Designing a minibinder for a Sphingomonas FG-GAP repeat-containing protein

A tyrosine on one of the target's strands offers a binder both an aromatic ring to lean on and a backbone to pair with. It belongs to an FG-GAP repeat-containing protein from an unclassified Sphingomonas, shown here as what may be a single domain.

Target sequence: MSQRWGNTWTIFAMVALIGPCPAYAQAPSNLPGEARTILAEIEQSCRSFGGRVTFNEGFVQQADFNGDGKQDYVIDWGMPTCSTASAGYCGSAGCMQSVYISNAAGYLSGVDFYGLTPRIRMRQSRPILTLDVTEGSESWGWTGKAFTKLPPAGATAIKPSQSRPKARRSN

Starting 84-residue minibinder: MELRIEEVNVLPNGNIPARVVFRDRRYFVFLRNLDPDLDLPPSEQRYELSIFEDGVQVVKREVTGANLREDIERAVEEYEEAER

The two are predicted to dock like this:
Amino acid sequence: MSQRWGNTWTIFAMVALIGPCPAYAQAPSNLPGEARTILAEIEQSCRSFGGRVTFNEGFVQQADFNGDGKQDYVIDWGMPTCSTASAGYCGSAGCMQSVYISNAAGYLSGVDFYGLTPRIRMRQSRPILTLDVTEGSESWGWTGKAFTKLPPAGATAIKPSQSRPKARRSN
Amino acid sequence: MELRIEEVNVLPNGNIPARVVFRDRRYFVFLRNLDPDLDLPPSEQRYELSIFEDGVQVVKREVTGANLREDIERAVEEYEEAER
Repeated sequence: MSQRWGNTWTIFAMVALIGPCPAYAQAPSNLPGEARTILAEIEQSCRSFGGRVTFNEGFVQQADFNGDGKQDYVIDWGMPTCSTASAGYCGSAGCMQSVYISNAAGYLSGVDFYGLTPRIRMRQSRPILTLDVTEGSESWGWTGKAFTKLPPAGATAIKPSQSRPKARRSN
Repeated sequence: MELRIEEVNVLPNGNIPARVVFRDRRYFVFLRNLDPDLDLPPSEQRYELSIFEDGVQVVKREVTGANLREDIERAVEEYEEAER
């Protein structure tokens, strides 16, 4: 129908997409089942608007949060974009993210987060998740059962009562 | 009516992000539409309600569109009582 003028958008030659880091530019083939379900919803929604999904840098990050030798996933649902519609997983203060921790049967149900720029940092030789939220950055560490909030970097006074587990399993 | 909704948007896929305040505490709310392909009356639409404090989910449950404000307020109130 209006495909005739789509040519102006043949920025086609810009093959030099965002660098050659396929792990964050494309969805890996082995995402946990819950993540695949959400990805299918994103692709279906975009298709219903006649568009195509592009996965951007930071969509998938991996680390071994629980130390079992199997990679865990941090998925930023704000990174997939649709050429014809606005993002379906973001609000004014951030986007949805999900963290999938491995276990013997595969993966636990995702622990969800809401914010911007999820990133994996190393603290005391352990991976932690850092996220931008309304009042700055927050960091979370896996306890074996849940993510617990960590003190800010450089604030080394260890007060166990200051950190409370906030993460919940999705049942 | 202690819940105040500061912002709410309906996204093209039917998901609904919102920002709310309850008793001077800020929460983010995300309603994920569970039946995006069904043409249901608004009160029958199903959502996964997620409520976040400081970036992490503190509530997750299924609700319908029938009484969203009341369902959100009840969920936050229950969460705060459990934290006492």

All structures and outcomes here are computed rather than measured, so every effect on binding is a prediction. Each trial makes replacements in the binder and is compared with the parent, the best design so far.

Trial 1. The binder's strand residue Gln57 rests against the target's Asp112 and pairs with its backbone. With Q57R, is the binder predicted to hold on any differently? Result: Yes, its modelled hold loosens. Arg57 keeps those contacts and adds a salt bridge to Asp112, but the binder's Lys60 loses its own bridge to that residue. The two positive side chains may compete for one carboxylate. The parent stays.

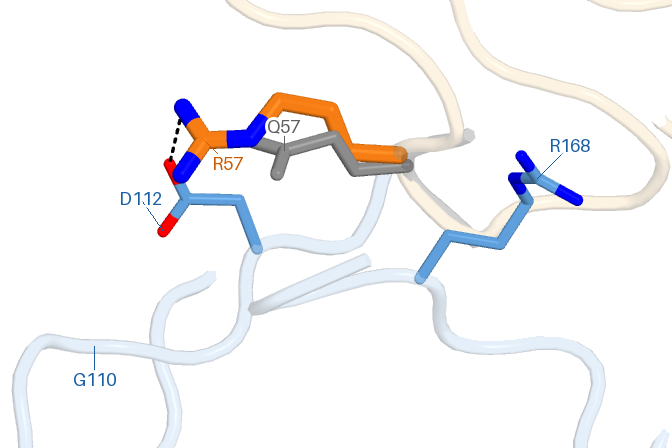
Q57R near the target's Gly110 and Asp112, with the old side chain gray, the new one orange and target residues blue. Each close-up shows one of several predicted models, with close polar atoms joined by dashes; a bond that most other predictions lack is treated as absent in the text.

Trial 2. The binder's loop residue Pro12 touches the target's Phe49, and its strand residue Pro17 lies on the target's Cys90 and Gly91. Its Glu53 has no steady partner. Do P12V, P17Y and E53D together sacrifice predicted binding strength? Result: Yes, a great deal, and the parent stays. No reliable bound arrangement emerges. Losing the compact, rigid prolines may spoil the fit, but no single replacement can be blamed.

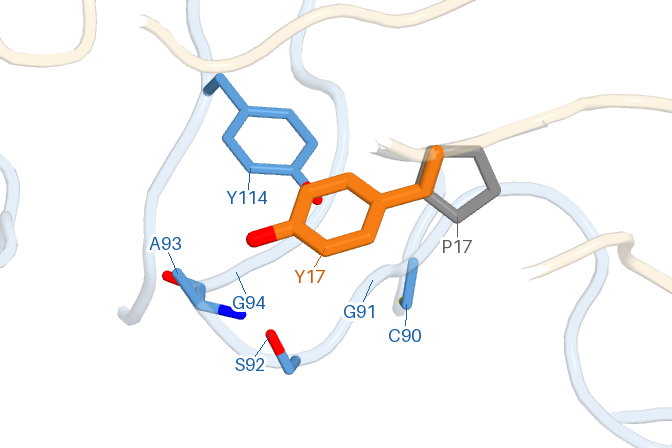
P17Y overlaid on the parent's pose, near the target's Cys90, Gly91 and Ser92.

Trial 3. Phe30, on a binder strand, nestles against the target's Tyr89 and Met96. Does F30L strengthen modelled binding? Result: No, predicted binding gets much weaker, and the binder's placement becomes uncertain. Leucine is still hydrophobic, so the likely loss is the broad, flat ring that suits aromatic and sulfur-bearing neighbours. Phe30 is kept.

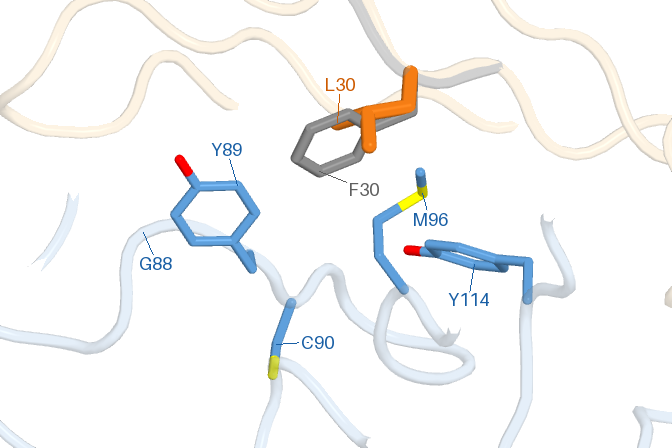
F30L overlaid on the parent's pose, beside the target's Tyr89 and Met96.

Trial 4. The binder's Pro17 meets the target's loop at Cys90 and Gly91. Does P17I lose or gain predicted affinity relative to the parent? Result: It loses heavily in the prediction, with no convincing docked position. Glycine has no side chain, so the target's backbone probably comes too close to admit a branched isoleucine. Proline stays.

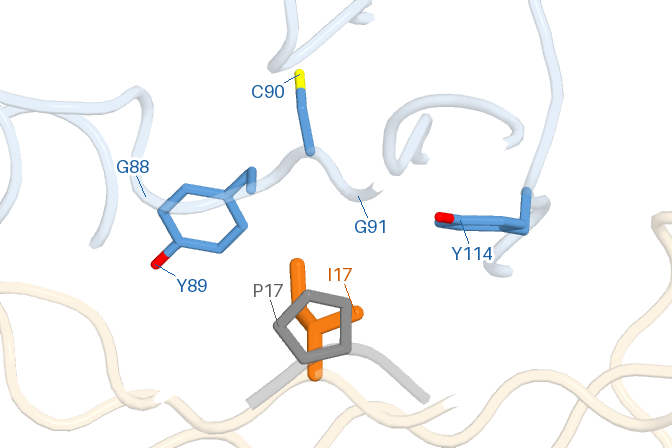
P17I beside the target's Tyr89, Cys90 and Gly91.

Trial 5. Besides Pro17 on the target's loop, the binder has two strand residues in play: Phe52 covers the target's Met96, Asp112, Phe113 and Tyr114, and Val56 touches its Phe113 and Trp140. Suppose P17Y, F52W and V56Y were present: would we expect a poorer binder? Result: Yes, a far poorer one is predicted, and it is set aside. The complex has no dependable geometry. Every replacement adds bulk, so crowding is plausible, though its source is not isolated.

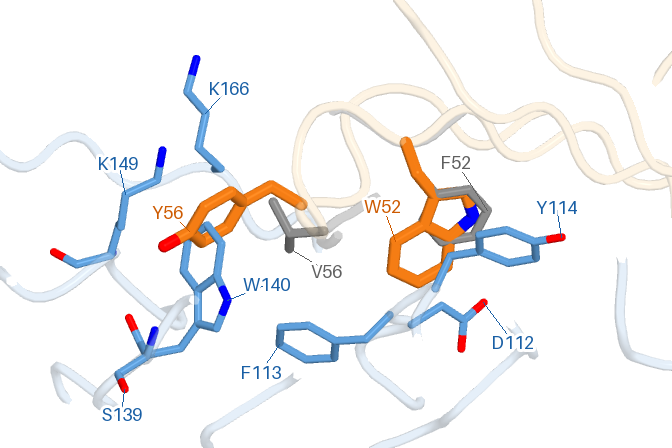
F52W and V56Y overlaid on the parent's pose, near the target's Phe113, Tyr114 and Trp140.

Trial 6. The binder's strand residue Lys60 forms a salt bridge with the target's Asp112. If we swap in K60L, does the modelled hold change? Result: Yes, it weakens sharply, leaving the binding position unresolved. Leucine cannot balance the aspartate's charge, which probably matters with no other binder residue bridging to it. The parent is unchanged.

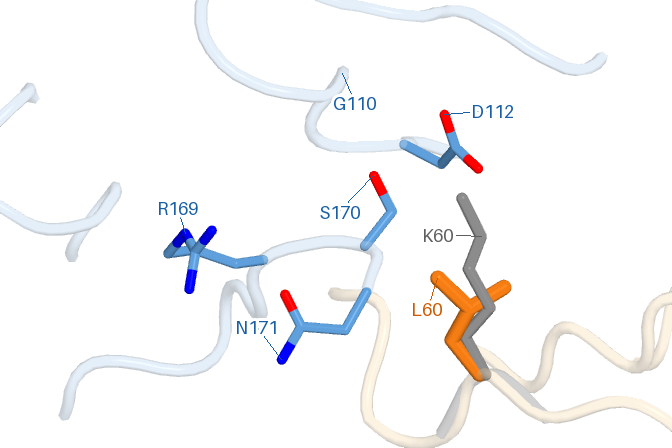
K60L overlaid on the parent's pose, near the target's Gly110 and Asp112.

Trial 7. The binder's Pro17 still lies against the target's Cys90 and Gly91. Does P17L sacrifice predicted strength? Result: Yes, the computed loss is large, and no trustworthy complex forms. Moving the branch farther out than in isoleucine does not help, suggesting that proline's small ring or its backbone constraint is what counts. Proline is retained.

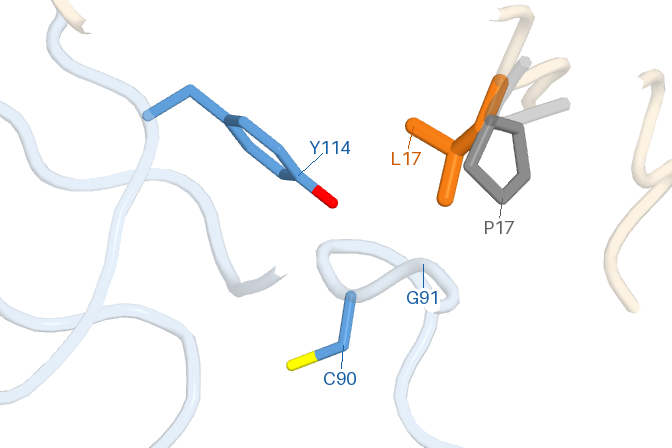
P17L beside the target's Cys90, Gly91 and Tyr114.

Trial 8. Arg26 sits on a binder strand and has no lasting contact with the target. Does R26V strengthen predicted binding? Result: Yes, modelled binding strengthens, and this variant becomes the parent. Val26 has no lasting contact either, so contacts do not explain the gain. Valine favors strands and might steady the binder's sheet.

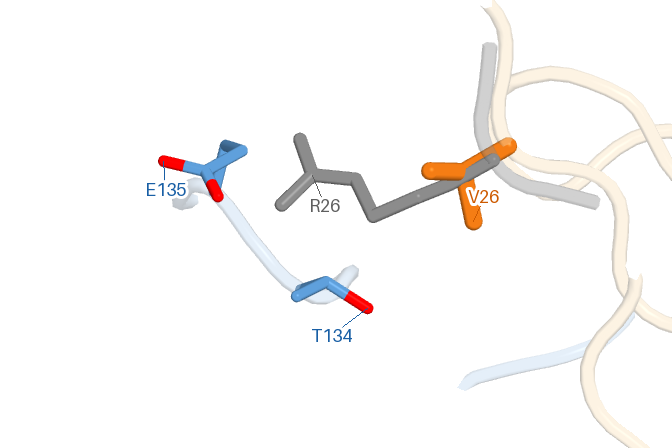
R26V with the target's Thr134 and Glu135.

Trial 9. The binder's loop residue Leu11 touches the target's Gly88, its strand residue Arg32 forms a salt bridge with the target's Glu41, and its Glu53 has no regular partner. With L11E, R32K and E53P, is affinity expected to fall or rise? Result: Predicted affinity falls, so the parent stays. Glu11 still touches Gly88 and adds a hydrogen bond to the target's Ser86, while Lys32 keeps the bridge. However, the binder's Asp54 loses its salt bridge to the target's Lys149 and settles against Trp140, near the negative Glu138. Pro53 may reshape that turn, but it is not tested alone.

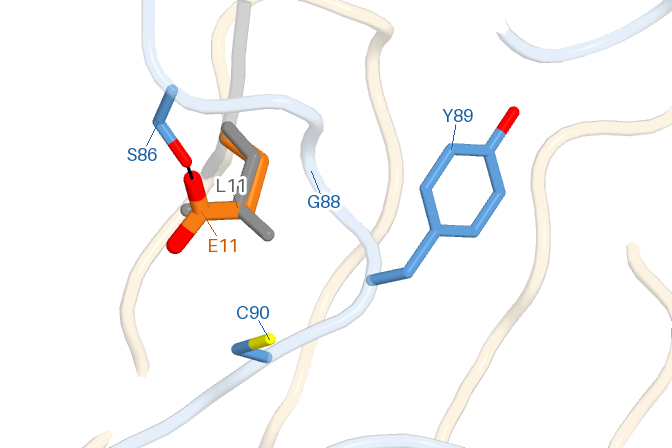
L11E near the target's Ser86 and Gly88.

Trial 10. In the binder's loop, Glu7 hydrogen-bonds to the target's Ser92, and Asn15 to the backbone of the target's Gly88. The binder's helical Glu83 makes no steady contact. Suppose E7S, N15K and E83G were present: would the modelled binder be poorer? Result: Yes, much poorer by prediction, and the variant is dropped. Its placement is unreliable. Disrupted hydrogen bonds to the target's loop could be responsible, although the three effects cannot be separated.

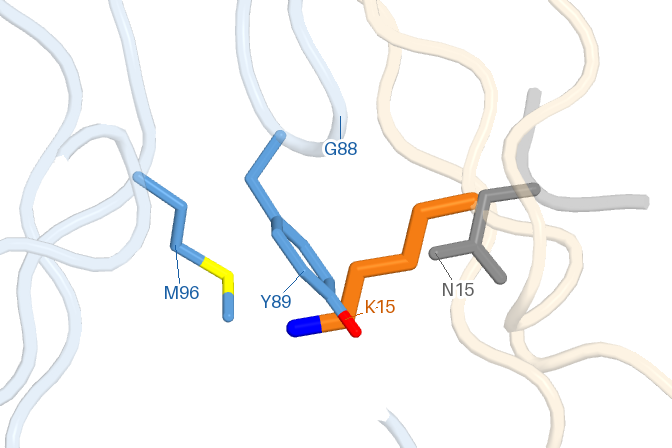
N15K near the target's Gly88, Tyr89 and Met96.

Trial 11. The binder's Val56 leans on the target's Phe113 and Trp140. With V56I, is the binder expected to hold on differently? Result: Yes, it is predicted to hold on better, and Ile56 is carried forward. Isoleucine keeps both aromatic neighbours and reaches the target's Val111. Elsewhere, the binder's Asp37 now touches the target's Gln44, and its Asp54 nestles against the target's Lys149. The extra carbon probably fills hydrophobic space while preserving the branching that suits a strand.

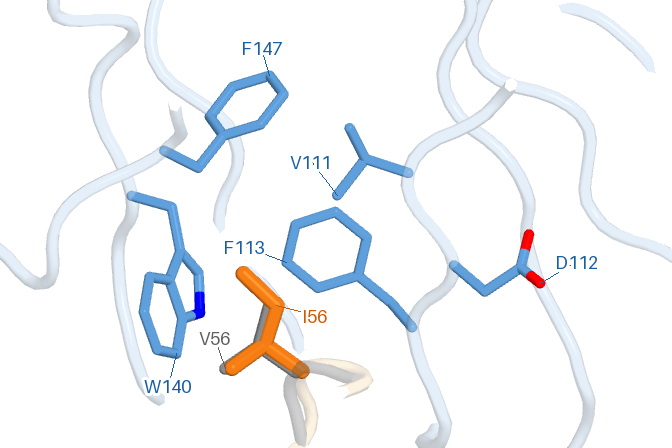
V56I among the target's Val111, Phe113 and Trp140.

Trial 12. In this parent, the binder's Lys60 still pairs with the target's Asp112. Does K60Q sacrifice computed binding strength? Result: Yes, the predicted drop is steep, with no settled binding position. Glutamine is polar but neutral, so together with K60L this points to the positive charge as the useful feature. Lys60 stays.

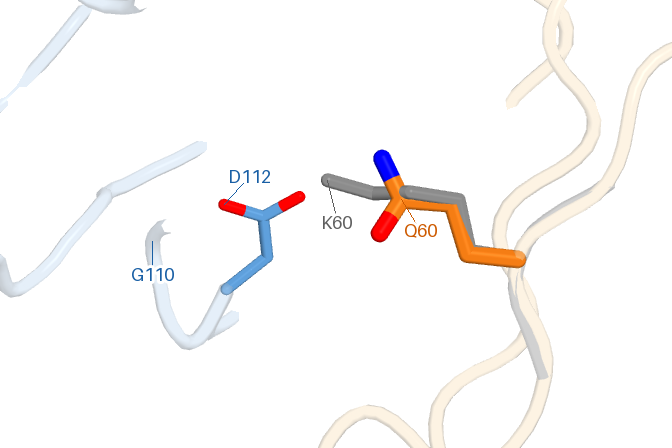
K60Q overlaid on the parent's pose, near the target's Gly110 and Asp112.

Trial 13. The binder's Glu7 touches and hydrogen-bonds to the target's Ser92, its Pro17 rests on the target's Gly91, and its Lys60 bridges to the target's Asp112. Do E7A, P17K and K60L strengthen predicted binding? Result: No, modelled binding is far weaker, and the parent stands. No credible complex appears. K60L and other Pro17 replacements each fare badly alone, so this reveals little about Ala7.

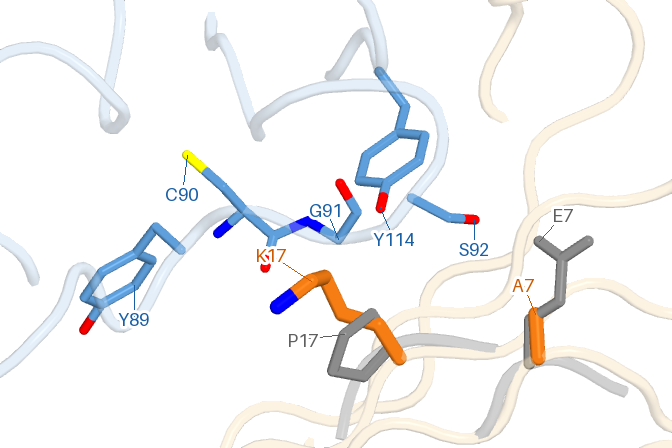
P17K and E7A overlaid on the parent's pose, near the target's Cys90, Gly91 and Ser92.

Trial 14. The binder's Leu11 touches the target's Gly88. Its loop residue Gly55 pairs backbone to backbone with the target's Tyr114, as its Gln57 does with the target's Asp112. Do L11H, G55S and Q57R lose or gain predicted affinity? Result: Predicted affinity rises, and all three enter the parent. The backbone pairings and the Gly88 contact persist. His11 hydrogen-bonds to the backbone of the target's Cys90, Ser55 to its Glu138 and Trp140, and Arg57 to its Gly110 backbone while forming a salt bridge with Asp112. The binder's Pro17 and Phe30 gain contact with Cys90, and its Arg32 with the target's Trp77. Its Glu48 no longer sits near the like-charged Asp112, though its Asn13 and Phe52 lose some packing. The added polar bonds plausibly help, but no replacement earns sole credit, and Q57R alone is unfavorable in the starting design.

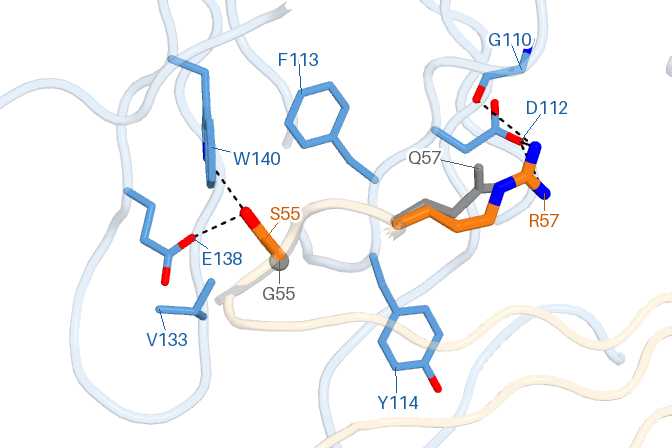
G55S and Q57R near the target's Gly110, Asp112, Tyr114, Glu138 and Trp140.

Trial 15. The binder's loop residue Asn9 has no steady target partner. Suppose N9Q were present: would we expect a poorer binder? Result: No, it is predicted to be about as good as before, and the parent is kept. The longer Gln9 only grazes the target's Cys90, Gly91 and Ser92, probably too lightly to matter.

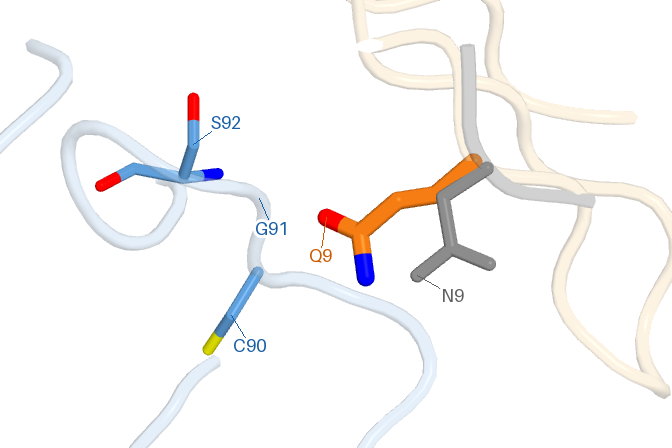
N9Q near the target's Cys90, Gly91 and Ser92.

The best design is the trial 14 variant, carrying L11H, R26V, G55S, V56I and Q57R. It is predicted to bind far better than the start, with a confidently modelled interface.

Final sequence: MELRIEEVNVHPNGNIPARVVFRDRVYFVFLRNLDPDLDLPPSEQRYELSIFEDSIRVVKREVTGANLREDIERAVEEYEEAER

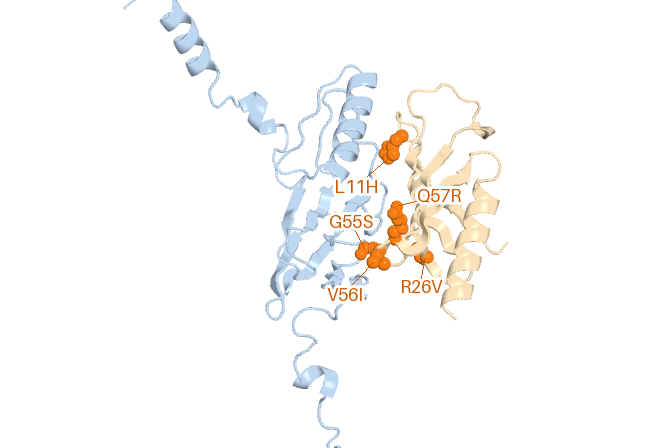
The whole final complex, with the target pale blue, the binder pale orange and side chains that differ from the start as orange spheres.

What does this target want? The predictions favor a binder whose positions 55 and 57 pair with the backbone of the target's Tyr114 and Asp112, with isoleucine at 56 against the target's Phe113 and Trp140. They favor phenylalanine at 30 against the target's Tyr89 and Met96, and proline at 17 against its Cys90 and Gly91. The binder's Phe28 and Phe52, never replaced alone, complete the aromatic surface around Tyr114.

The target's Asp112 appears to need a positive partner: Lys60 in earlier designs, and Arg57 in the final one, where Lys60 remains but no longer makes the bridge. Around this core, the best model uses the binder's Glu7, His11, Asn13 and Asn15 to hydrogen-bond to the target's glycine-rich loop, Ser55 to reach Glu138 and Trp140, and Arg32 and Asp54 to bridge to Glu41 and Lys149. Valine at 26 is favored without any steady contact. The predictions argue against larger side chains at 17, leucine at 30, a neutral residue at 60 when nothing else balances Asp112, and enlarging several packed positions at once.